Student: The target is a bacterial DUF1643 domain-containing protein: MSATYTKIICKPLNDRNKRFLLGKQGKVEMLAIGLNPSKANEEKLDPTSRNIQKIANNNGCDGWWLVNLYPKRTSKPINLPKNPDSMLIQQNLLFIKDLLQDPKFKIIKVLCCWGNHIDDHLYLKLQSFKILESIKEYNLSLYCMGNTKSGNPFHPAPMSINRFLGGIDRLKLIPY

The starting binder is: MTDAQVDEAYDFFISRFLSLGERGKQALKDLKKKHPKKFEEKLRENKGSISSEIKQALKDEFNS

In silico complex, binder last:
Amino acid sequence: MSATYTKIICKPLNDRNKRFLLGKQGKVEMLAIGLNPSKANEEKLDPTSRNIQKIANNNGCDGWWLVNLYPKRTSKPINLPKNPDSMLIQQNLLFIKDLLQDPKFKIIKVLCCWGNHIDDHLYLKLQSFKILESIKEYNLSLYCMGNTKSGNPFHPAPMSINRFLGGIDRLKLIPY
Amino acid sequence: MTDAQVDEAYDFFISRFLSLGERGKQALKDLKKKHPKKFEEKLRENKGSISSEIKQALKDEFNS
């Protein structure tokens, strides 16, 4: 029996420094892959996660999950470390692999949306390829909102969507 | 990145080179630009870690 899916889930709970997962369970779900977590948690979404929820709902998904290339919380990606924490990277990758094989998650679409700051560090690029390789094992279709001039998938922040993509209501996903 | 992390990145991209798309090939080029000495070491270190087919494809892509 499926539970009522009105609650936002954040893992771990009550951690100001990291987040592996944010989302809302549904019957059919979108998995978004962002750069790094910011402030959103189970009590309050931020503008980026509110946009992910709307994008999922506009694309036939009543649930959504947000994971990231690197799980350190910061609202300023320039503060991501030059030398990443190897344990944290491994924990994040294992979390995502476990999520993909867990039948409680009903993911049917994947949204790549990490933006240009992936270019700040080679380890972020490596993590994107490792995560997408794991997703490919499950034959899931990869989407993005389009590509920036640098060739990266657009970030779901309001400025990115409104300035470059014509607003959230006119947004159409394309293959990644 | 630490030396170990750079080594892992090279192992990842080189072992998959025949199936890399353009994004993957560009990531390896970016890695080579930042860590060129390790790239040469990886080409010399070929005992069972990469096939002769992969080595030839890398030479074709990176030698002009």

Tutor: All structures and binding effects here are computed and would need experimental confirmation.

Student: If we introduce S64V in the first trial, should we expect the binder to improve?

Tutor: Yes, improvement is expected, and Val64 is kept. Neither serine nor valine at this loop end steadily touches the target. Elsewhere, binder Leu20 meets target Phe129 and binder Arg23 hydrogen-bonds to target Tyr176, but the contacts don't explain how the mutation helps.

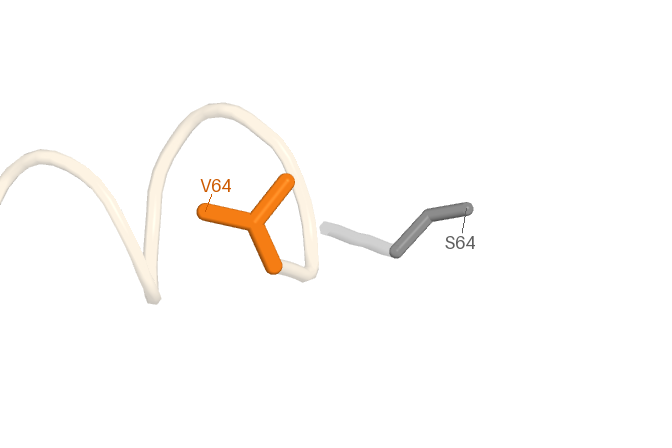
S64V, with the old binder overlaid on the new pose and no target residue near enough to draw; close-ups show old side chains gray, new ones orange and target residues blue. Each close-up shows one of several predicted models, with close polar atoms joined by dashes; the description keeps to bonds found in a majority of the models.

Student: Is E8D with F12E a predicted upgrade or downgrade?

Tutor: A large downgrade, with no reliable placement on the target. In helix 1, Glu8 forms a salt bridge with the target's Lys130, while Phe12 lies against its Leu126, Phe129 and Lys130. Shortening the acid or putting charge against that greasy patch could each hurt.

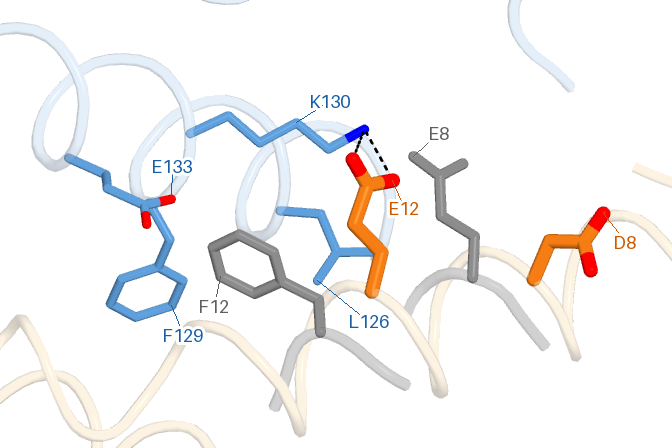
E8D and F12E beside target Leu126, Phe129, Lys130 and Glu133.

Student: Quick check on D30N: gain, loss, or wash?

Tutor: A predicted gain, so it joins the parent sequence. Helix 2 gives up its salt bridge from Asp30 to target Lys125, and Asn30 has no lasting contact. However, binder Gln5 now hydrogen-bonds to target Lys82's backbone, while binder Glu8 and Ala9 meet target Leu126 and Leu122, respectively. Perhaps helix 1 seats better.

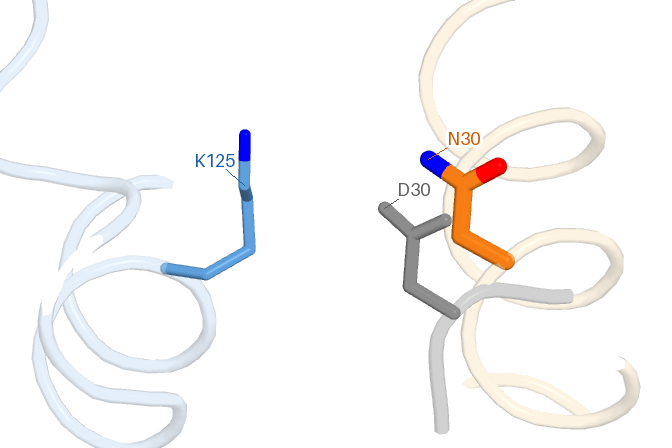
D30N near target Lys125.

Student: Should we expect F13L with G24D to help?

Tutor: No, expect a steep decline and no dependable pose. Phe13 in helix 1 rests against the target's Leu126 and Phe129, and Gly24 in helix 2 grazes Phe129. Losing the ring or crowding a charge beside that nonpolar surface could be responsible.

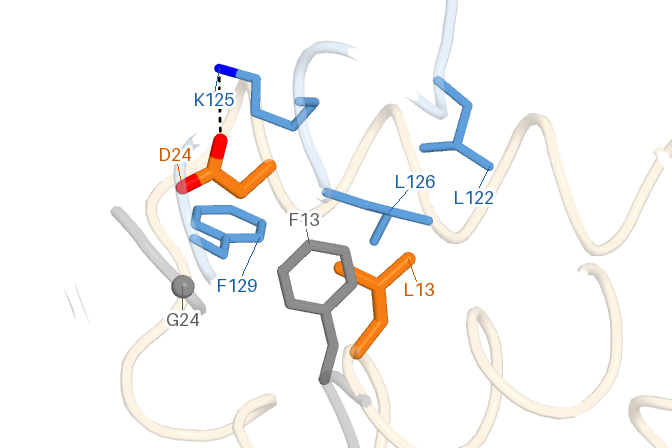
F13L and G24D near target Leu122, Lys125, Leu126 and Phe129.

Student: For predicted binding, is R23Q an upgrade or a downgrade?

Tutor: A large downgrade. Arg23 in helix 2 lies against the target's Phe129 and Tyr176. Glutamine only brushes them, and the binder shifts. Arginine's long chain and flat, charged tip probably suit these rings better.

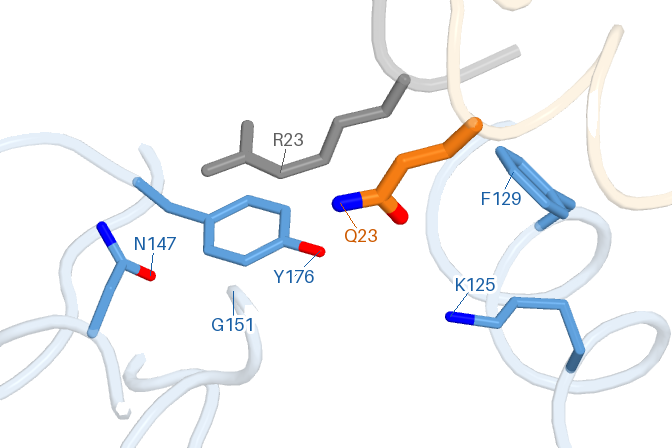
R23Q among target Lys125, Phe129 and Tyr176.

Student: And R16H: gain, loss, or wash?

Tutor: A predicted wash, so Arg16 stays. Histidine at this helix 1 position still leans on target Glu133 but loses arginine's salt bridge to it. Binder Ser19 picks up a hydrogen bond to Glu133, which may compensate.

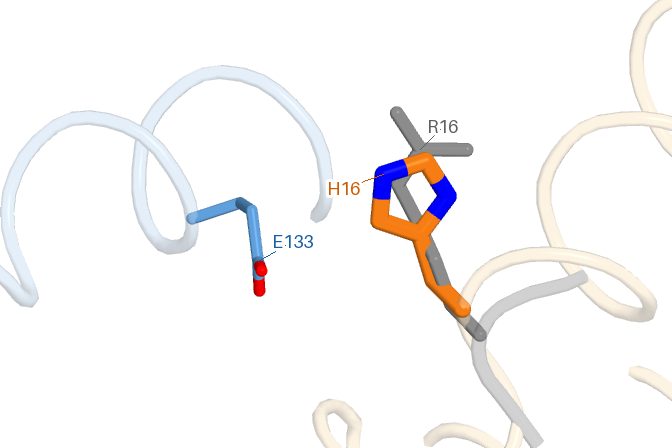
R16H beside target Glu133.

Student: If we introduce Q5R and F12Y, should the binder improve?

Tutor: No, expect a decline. In helix 1, Arg5 trades the hydrogen bond with target Lys82 for one with Ser86. Tyr12 keeps phenylalanine's contacts and adds hydrogen bonds to the target's Glu133 and Phe129 backbone. But binder Ser19 loses its backbone bond to target Lys136, and binder Leu20 leaves Phe129. Neither mutation can be blamed individually.

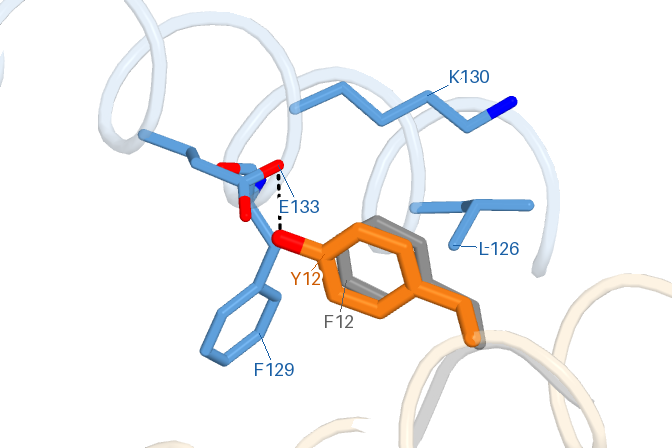
F12Y among target Leu126, Phe129, Lys130 and Glu133.

Student: Is L20K modelled as an upgrade or a downgrade?

Tutor: A large downgrade. Like leucine, lysine at this helix 1 position touches target Phe129, and it adds a salt bridge with Glu133. Yet the hydrogen bonds to the target's Lys82 and Lys136 disappear. A nonpolar side chain seems to suit this spot better.

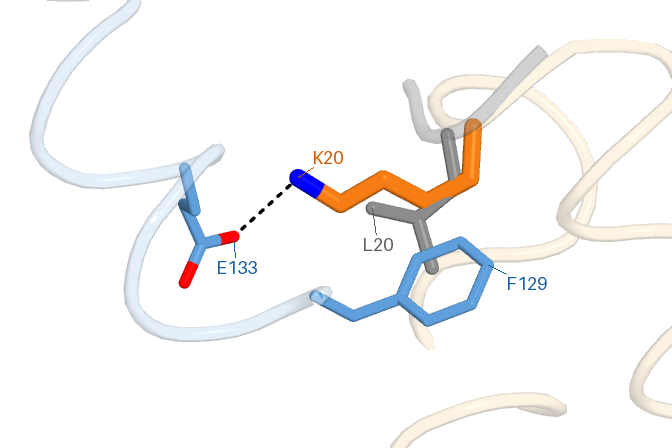
L20K beside target Phe129 and Glu133.

Student: What about R16V: gain, loss, or wash?

Tutor: A heavy predicted loss, leaving the binder's position uncertain. Short, branched valine may be unable to cover target Glu133 as arginine and histidine do, and it is less favorable in helices.

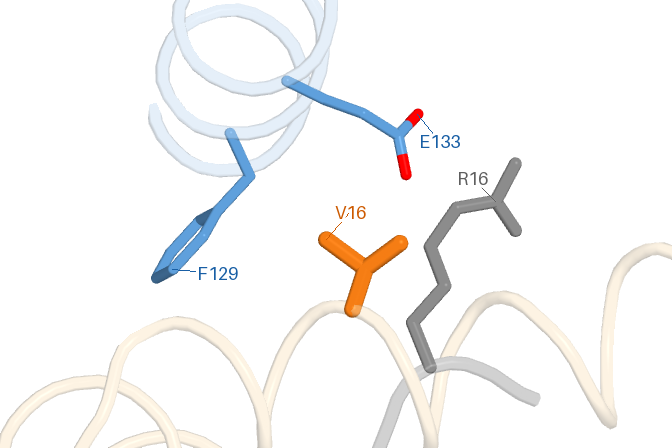
R16V overlaid on the parent pose, near target Phe129 and Glu133.

Student: Should we expect improvement from F13V?

Tutor: No, expect a decline. Where phenylalanine contacts the target's Leu126 and Phe129, valine only skims Leu126. The binder shifts and loses its bond to target Lys82, suggesting that the ring helps position helix 1.

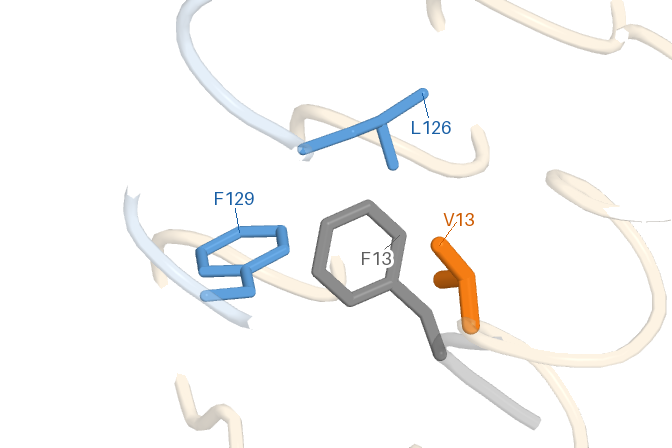
F13V near target Leu126 and Phe129.

Student: Is F12W with G24N a predicted upgrade or downgrade?

Tutor: A large downgrade, and no convincing complex emerges. Tryptophan may overfill Phe12's place against the target's Leu126, Phe129 and Lys130, or asparagine may crowd Phe129 where glycine fits. This trial can't separate them.

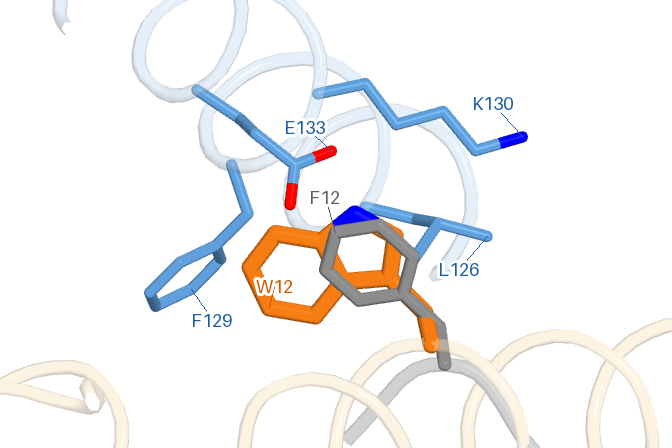
F12W overlaid on the parent pose, among target Leu126, Phe129, Lys130 and Glu133.

Student: M1T plus R23Y: gain, loss, or wash?

Tutor: A predicted loss. In the opening loop, Thr1 reaches target Leu122, whereas Met1 has no persistent partner. Tyr23 touches the target's Phe129 and Tyr176, as arginine does. These contacts don't explain the decline.

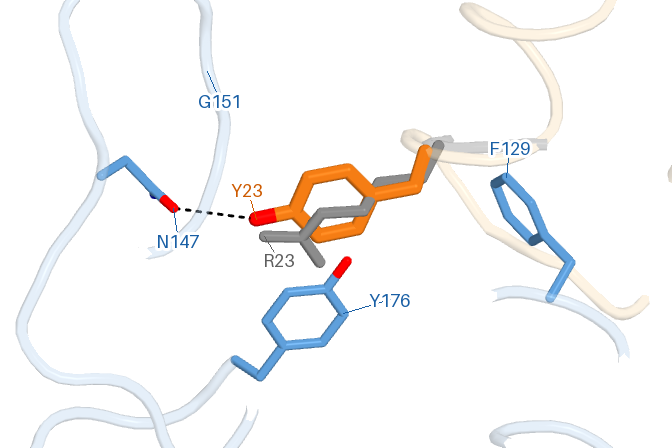
R23Y near target Phe129 and Tyr176.

Student: If we introduce Q5E, should binding improve?

Tutor: No, expect a decline. Gln5's hydrogen bond to target Lys82's backbone gives way to simple contact with Pro84, and binder Ser19 loses its bond to target Lys136. Glutamate cannot donate a hydrogen bond as glutamine can, which may be the problem.

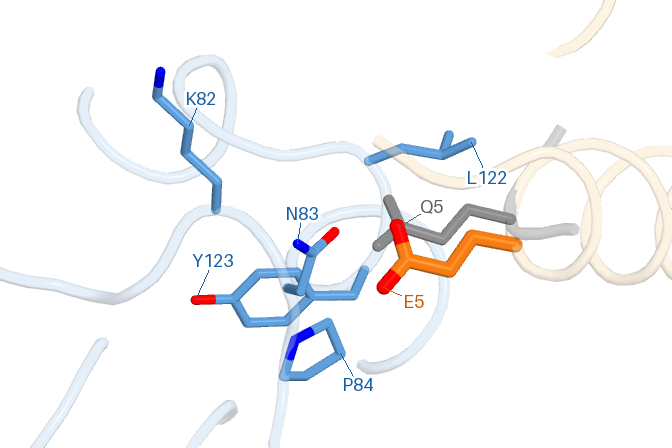
Q5E near target Lys82, Asn83 and Pro84.

Student: Is R16D predicted to be an upgrade or a downgrade?

Tutor: A large downgrade. Aspartate forms a salt bridge with the target's Lys130 instead of Glu133, the binder shifts, and its Glu8 loses Lys130. Repulsion from Glu133 plausibly pushes the helix out of place.

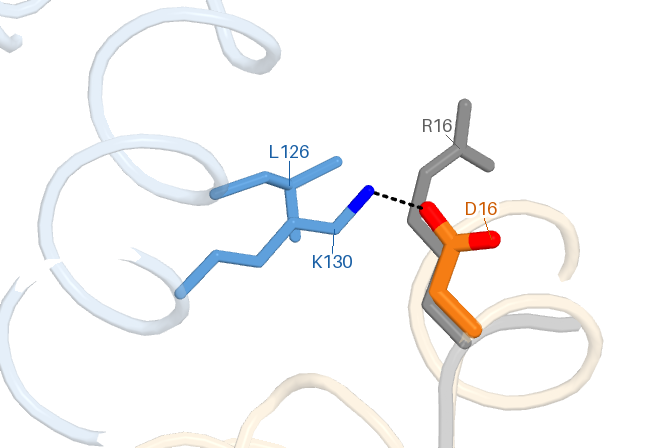
R16D with the old binder overlaid on the new pose, near target Leu126 and Lys130.

Student: And F13L alone: gain, loss, or wash?

Tutor: A heavy predicted loss, even without G24D. Leucine still touches the target's Leu126 and Phe129, but binder Gln5, Glu8 and Ala9 lose their respective contacts with target Lys82, Leu126 and Leu122. Ring shape seems to matter, though the contacts don't explain why leucine fares worse than valine.

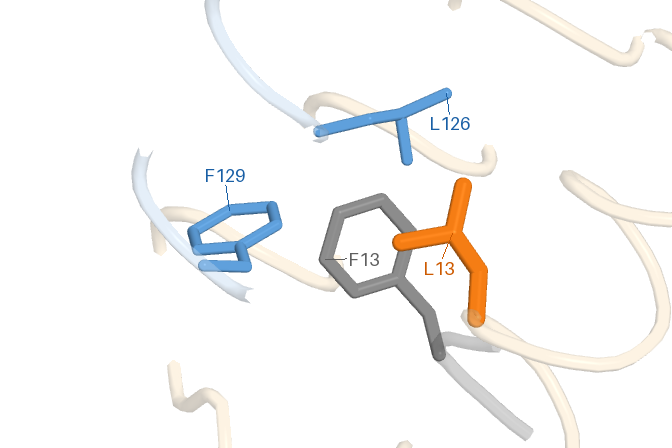
F13L beside target Leu126 and Phe129.

Student: Should we expect M1E with R16Y to improve the binder?

Tutor: Yes, improvement is expected, and both are kept. Glu1 gains the contact with target Leu122 that Met1 lacks. Tyr16 rests against target Glu133 without a salt bridge, while binder Ser19 hydrogen-bonds to Glu133. As with histidine, a ring may stand in for arginine, but neither mutation is tested alone.

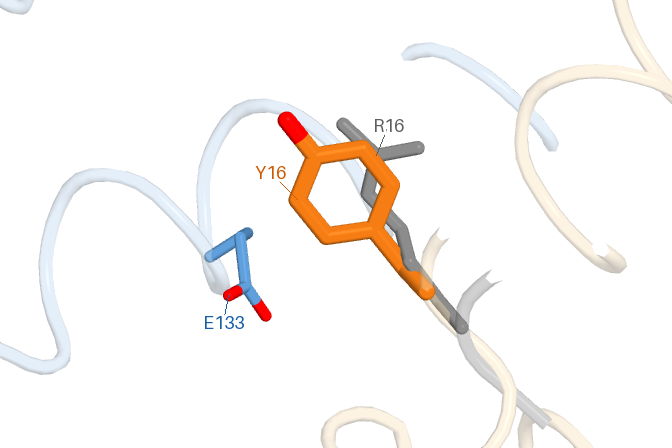
R16Y beside target Glu133.

Student: Which design is best overall?

Tutor: The one carrying M1E, R16Y, D30N and S64V, which has a confidently modelled interface and is predicted to bind far better than the start: ETDAQVDEAYDFFISYFLSLGERGKQALKNLKKKHPKKFEEKLRENKGSISSEIKQALKDEFNV

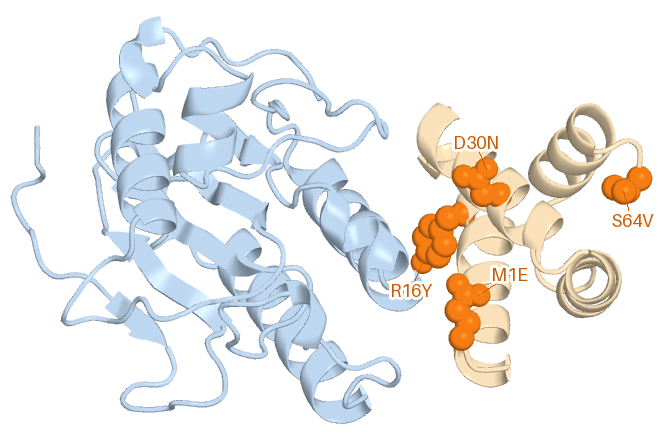
The final complex, with the target pale blue, the binder pale orange and side chains that differ from the start as orange spheres.

Student: So what does this target want from a binder?

Tutor: The predictions favor covering its helical patch of Leu122, Leu126 and Phe129 with nonpolar side chains: binder Phe12, Phe13 and Leu20, supported by Ala9, Ala27 and Leu31. Binder Arg23 suits the target's Phe129 and Tyr176 rings.

Around that core, they favor binder Gln5 bonding to target Lys82's backbone, binder Glu8 pairing with target Lys130, and binder Ser19 bonding to target Glu133 and Lys136. Position 16 appears to need arginine or a ring against Glu133, and neutral asparagine beats aspartate at 30.

They argue against shrinking Phe13, putting valine or aspartate at 16, glutamate at 5, lysine at 20 or glutamine at 23, and adding a salt bridge at the cost of the surrounding fit.